The starting design was a 72-residue minibinder that laid two helices across a strand surface and an adjoining helix of the flagellar protein FliL from Chromobacteriaceae. All structures and binding changes described here were computed, not measured.

Target sequence: MQQKPKKKHEGPPIFEKMDTFVVNLAGNDGSLLQIDMQAELGDEEAKKKFADYAPKVRSAVILLLSSKTAAEVSTAEGKVKLKAQVKQIINEAMDAGEEPVVESVLFTSFIIQKQ

Starting binder sequence: SSFDFESMSERDQNFVRAIMRHIRQVEALLADMARAGGPLSADERELRRVLLENRRVQIRFLRNVLRRAAQQ

On the binder's first helix, His22 sat against the target's Phe21, Val22 and Ile62, with Phe15 and Leu29 toward either end of the contact. The second helix placed Leu47, Val50 and Leu51 on the target's helix, Val57 and Gln58 on a strand, and Phe61 near the target's C terminus. Each trial modified the best design so far, the incumbent.

Trial 1 put arginine in place of Phe15, and the bottom line was poorer predicted binding. The ring had rested on the target's Gln34 and Gln113, whereas arginine offered only a hydrogen bond to Gln113. Binder Ile19 also lost contact with target Val22. The new bond apparently did not repay the lost packing, and Phe15 stayed.

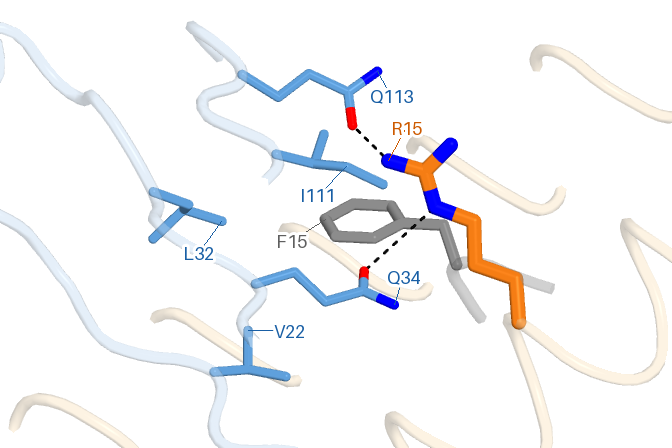
Arginine (orange) in place of Phe15 (gray), with target residues in blue, including Leu32, Gln34 and Gln113. Throughout, dashed lines are the polar contacts of just the one model drawn; a bond that most other predictions lack is treated as absent in the text.

Introduced in trial 2, leucine in place of Glu53 was a setback for modelled binding. The backbone of this second-helix residue had hydrogen-bonded to target Asn24, which leucine only grazed. Binder Leu29 gained target Ser59, but Ile19 and His22 both stopped packing against target Val22, suggesting an unfavorable adjustment across the interface. The edit was dropped.

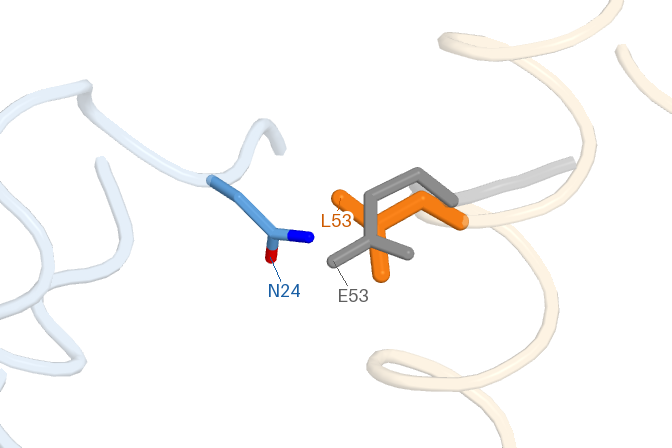
Leucine in place of Glu53, beside target Asn24.

It was through phenylalanine in place of His22 that trial 3 modified the binder, and its predicted affinity rose. Phenylalanine kept the contacts with target Phe21, Val22 and Ile62 while giving up histidine's hydrogen bonds to Arg58 and the Val22 backbone. This largely hydrophobic patch probably suited a nonpolar ring better. Elsewhere, binder Ala18, Ile19 and Arg21 lost packing contacts, but Asn54 gained hydrogen bonds to the target's Ser66 and Asn24 backbone. The variant became the incumbent.

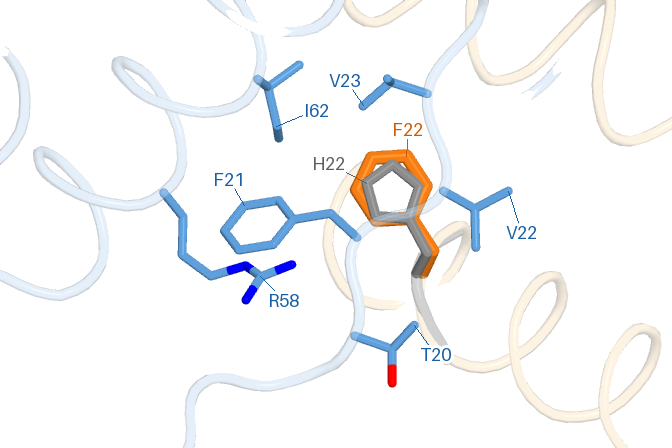
Phenylalanine in place of His22, with target Phe21, Val22, Arg58 and Ile62.

Given methionine in place of Leu29 in trial 4, the binder was expected to bind about as before. The longer side chain traded Pro55 for Ser59 and Ile62, further along the target's helix. One set of packing contacts seemed as useful as the other, and the incumbent kept leucine.

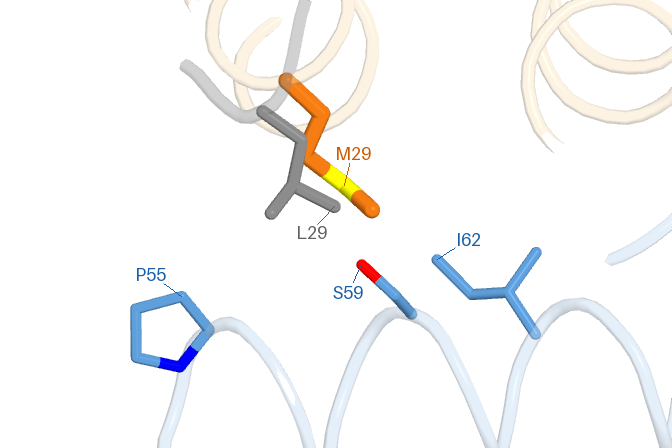
Methionine in place of Leu29, with target Pro55, Ser59 and Ile62.

The trial 5 variant, with arginine in place of Phe61, was predicted to be better able to bind. Phenylalanine had lain against target Leu32, Gln113, Lys114 and Gln115. Arginine still touched Leu32 and Gln115, and added a hydrogen bond to the backbone of target Gly30. A long side chain with a polar tip plausibly fitted this loop-rich edge, since it could both pack and donate hydrogen bonds. Arg61 was carried forward.

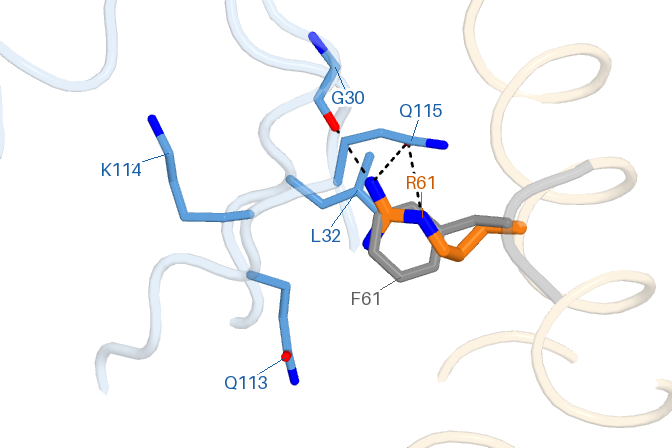
Arginine in place of Phe61, with target Gly30, Leu32, Gln113 and Gln115.

For arginine in place of Glu6, in trial 6, the bottom line was essentially unchanged predicted binding. Neither residue made a lasting contact with the target from this binder loop, which probably explained why reversing the charge mattered so little. Glu6 remained.

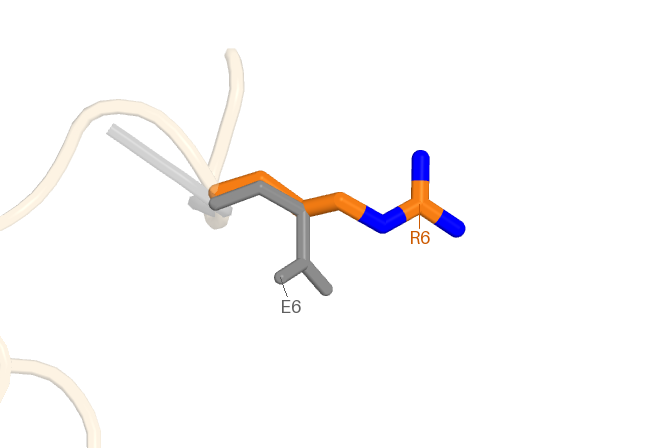
Arginine in place of Glu6, with no target residue near enough to be drawn.

Introduced in trial 7, methionine in place of Val50 was a severe setback for computed binding. Valine had sat against Leu63 on the target's helix. The variant could not be placed reliably on the target, so its contacts offered no explanation, though a longer side chain may have crowded the meeting of the helices. Val50 was retained.

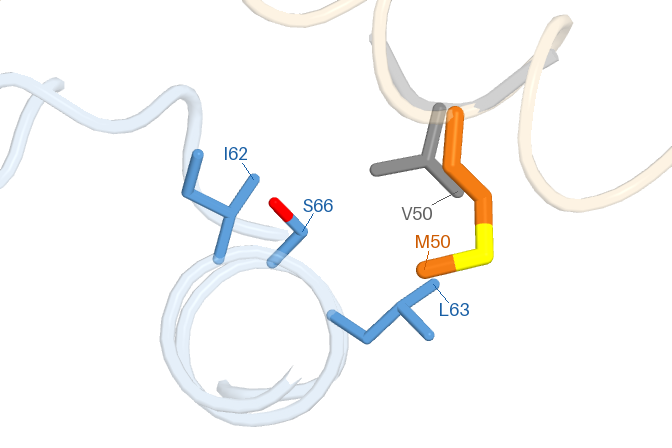
Methionine in place of Val50, laid onto the earlier design's pose beside target Ile62, Leu63 and Ser66.

Trial 8 modified the first helix through methionine in place of Arg21, aspartate in place of Gln25 and phenylalanine in place of Val26, and predicted affinity fell sharply. Arg21 had formed a salt bridge with target Asp19, Gln25 had hydrogen-bonded to target Asp19 and Arg58, and Val26 had made no consistent contact. No dependable arrangement emerged for the variant. Removing a positive charge and adding a negative one near Asp19 could have hurt, as could the new ring's bulk, but the effects were not separable. All three edits were discarded.

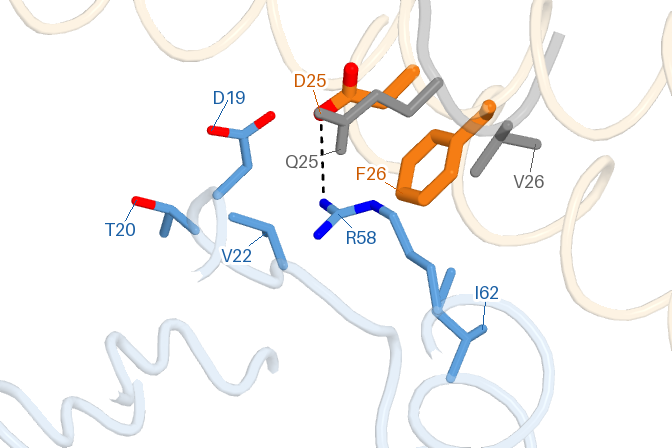
Aspartate in place of Gln25 and phenylalanine in place of Val26, with target Asp19, Arg58 and Ile62.

With tyrosine in place of Phe15 and tryptophan in place of both Ile19 and Leu51, the trial 9 binder was expected to bind far less readily. In the incumbent, Phe15 had met target Leu32 and Gln113, Ile19 had skimmed target Val22 and Leu32, and Leu51 had leaned on target Ile62. The variant's position on the target was uncertain. Three larger side chains may have overfilled the interface, although none could be blamed individually, and none was kept.

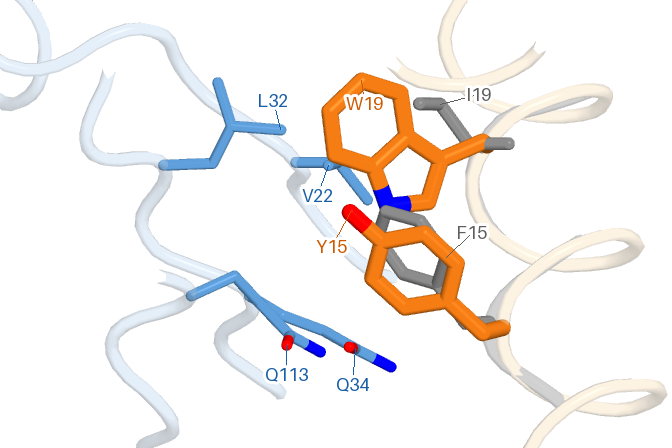
Tyrosine in place of Phe15 and tryptophan in place of Ile19, laid onto the earlier design's pose near target Val22, Leu32 and Gln113.

The trial 10 edit, methionine in place of Ala18, was predicted to leave the binder much less able to bind. Alanine had lightly brushed target Thr20, Val22 and Gln34. Methionine reached target Leu32, Gln34 and Gln113, and the binder shifted. Although its Arg21 picked up target Thr20 and Val22, its Phe22 lost target Phe21 and Ile62, and its Gln25 lost the bond to target Asp19. A small residue here probably let the first helix seat properly, so the added contacts came at the expense of central ones. Ala18 stayed.

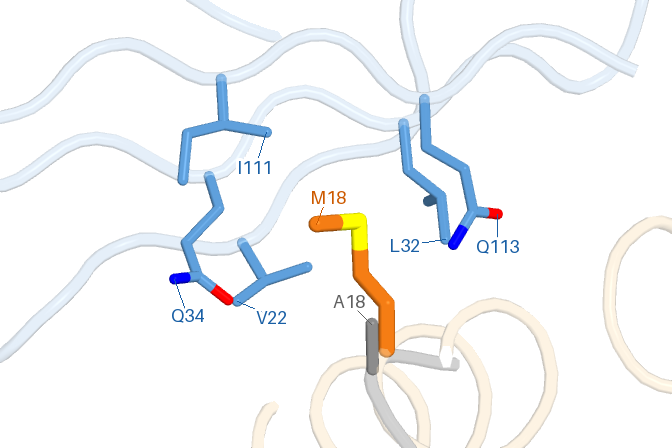
Methionine in place of Ala18, with the old binder laid onto the new pose near target Leu32, Gln34 and Gln113.

The verdict on valine in place of Glu46, in trial 11, was that modelled binding was about the same. Both side chains only just reached target Leu63 from the second helix, so the more hydrophobic residue brought no real packing. The incumbent stood.

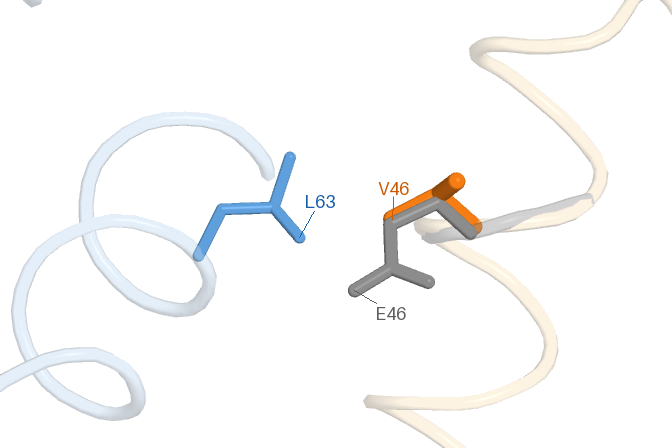
Valine in place of Glu46, near target Leu63.

Brought into the second helix in trial 12, glutamine in place of Asn54 set predicted binding back. Glutamine preserved the hydrogen bonds to the target's Ser66 and Asn24 backbone, and packed against Val23 as well as Asn24. Binder Gln58, however, lost touch with target Leu32. The contacts did not clearly explain the decline, though the shorter amide may have bridged strand and helix with less strain. Asn54 was kept.

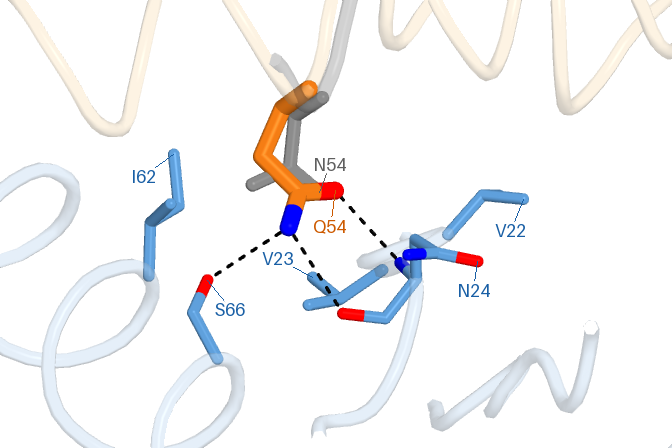
Glutamine in place of Asn54, with target Val23, Asn24 and Ser66.

Trial 13 changed the binder through methionine in place of Gln25, and its computed affinity rose. Glutamine's hydrogen bonds to target Asp19 and Arg58 disappeared, while methionine packed against both residues and target Phe21. It likely extended the hydrophobic contact around neighboring binder Phe22, and exposed hydrogen bonds can be cheap to lose because water competes for them. Met25 joined the incumbent.

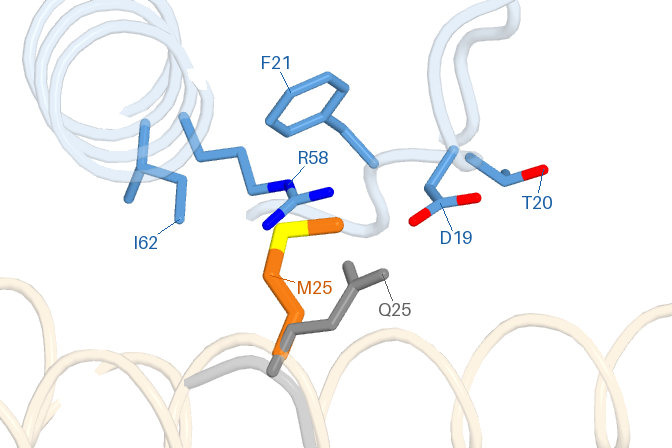
Methionine in place of Gln25, with target Asp19, Phe21 and Arg58.

Carrying aspartate in place of Asn14, leucine in place of Ile19 and serine in place of Gln58, the trial 14 binder was expected to bind more readily. Asp14 turned a marginal contact with target Gln34 into a hydrogen bond, and Leu19 rested on target Val22 as isoleucine had in the incumbent. Ser58 hardly reached that valine, giving up glutamine's bond to its backbone and the packing against it and target Leu32. Binder Ala18 gained target Gln34, and Arg61 bonded to the target's Gln113 backbone, while Arg21 lost its salt bridge to target Asp19. No single edit could be credited, and all three went forward together.

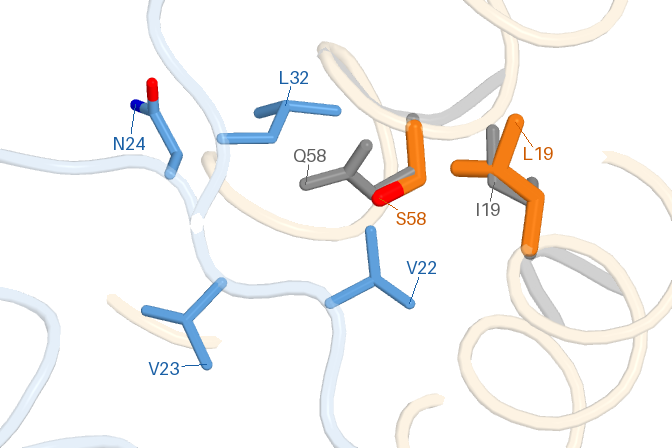
Serine in place of Gln58 and leucine in place of Ile19, with target Val22, Asn24 and Leu32.

The trial 15 variant, with phenylalanine in place of both Arg11 and Arg61 and leucine in place of Val57, was predicted to be less able to bind. Phe11 settled onto target Ile111 and Gln113, which arginine had scarcely reached, and Leu57 kept valine's contact with target Asn24. Phe61 packed more widely but lacked arginine's bonds to the target's Gly30 and Gln113 backbones. Binder Phe15 gained target Val22, while Asp14 and Ala18 both lost target Gln34. Trial 5 made the removal of Arg61 a likely contributor, though the other edits may have mattered too. The set was rejected.

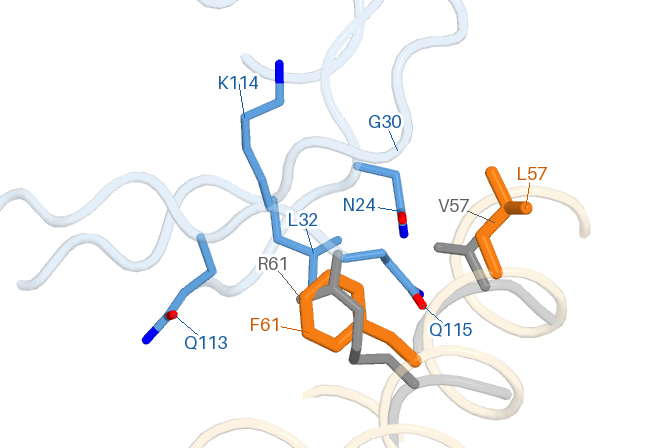
Phenylalanine in place of Arg61 and leucine in place of Val57, with target Asn24, Gly30, Leu32 and Gln113.

Trial 16 put leucine in place of Met25, and the upshot was little change in predicted binding. Leucine held on to target Asp19 and Arg58 but not Phe21. This suggested that the earlier gain over glutamine owed more to nonpolar character than to reaching Phe21 itself. Met25 remained.

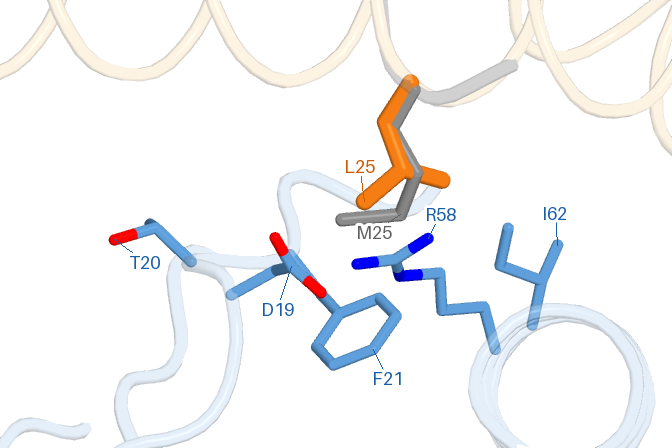
Leucine in place of Met25, with target Asp19, Phe21 and Arg58.

Introduced in trial 17, serine in place of Leu47 was a roughly neutral change for modelled binding. Leucine's packing against target Ser59 and Leu63 dwindled to a light touch, while binder Arg61 gained a hydrogen bond to the target's Lys114 backbone. Either that packing contributed little or the distant bond offset its loss. The incumbent kept Leu47.

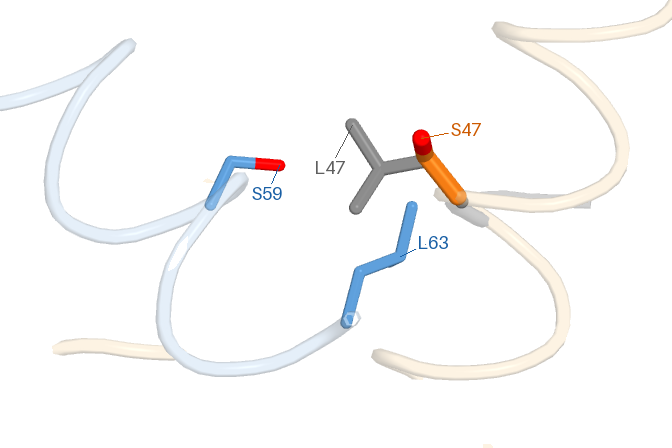
Serine in place of Leu47, with target Ser59 and Leu63.

It was through threonine in place of Glu53 that trial 18 modified the binder, and predicted affinity held steady. Glu53 by then made only glancing contact with target Asn24, as did threonine. Unlike in trial 2, there was no hydrogen bond to lose, which may have explained the tolerance. The edit was not adopted.

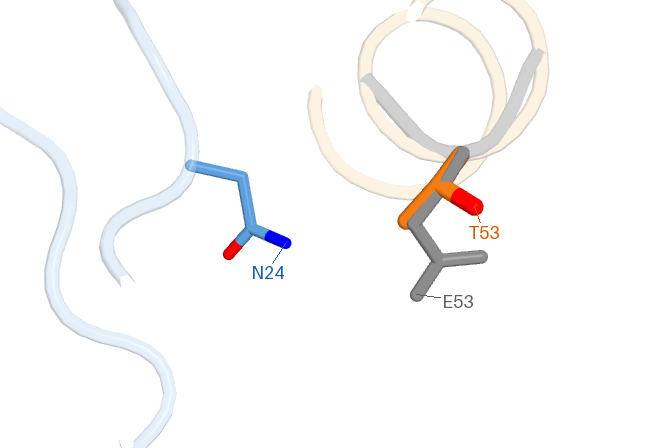
Threonine in place of Glu53, beside target Asn24.

The best design overall came from trial 14. It carried Asp14, Leu19, Phe22, Met25, Ser58 and Arg61, had a confidently modelled interface, and was predicted to bind far better than the starting design.

Final binder sequence: SSFDFESMSERDQDFVRALMRFIRMVEALLADMARAGGPLSADERELRRVLLENRRVSIRRLRNVLRRAAQQ

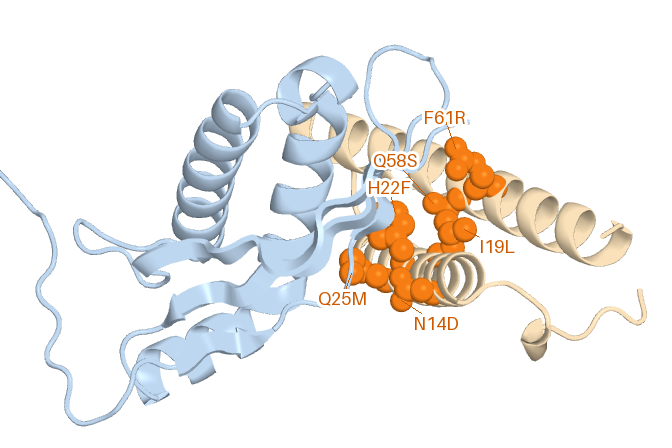
The whole final complex, with the target pale blue, the binder pale orange and the side chains that differ from the start as orange spheres.

Against this target, the predictions favored a nonpolar center: phenylalanine at binder position 22, against target Phe21, Val22, Val23 and Ile62, with methionine or leucine beside it at 25. Around that center they favored keeping phenylalanine at 15, a small residue at 18 and compact valine at 50. Aliphatic side chains at 19, 29, 51 and 57 completed the packing, though only position 29 among these was tested alone.

The favored polar residues reached the target's backbone, with Asn54 linking target Asn24 to Ser66 and Arg61 bonding to target Gly30 and Gln113. Asp14, Leu19 and Ser58 were supported only as a group. Binder positions 6, 46 and 47 tolerated the edits tried, and 53 accepted threonine although leucine had fared worse in the starting design. The predictions disfavored arginine at 15, a longer amide at 54 and phenylalanine at 61. They weighed most heavily against methionine at 18 or 50, larger aromatics at 15, 19 and 51 together, and the combined edits at 21, 25 and 26 that put an acid at a position facing target Asp19.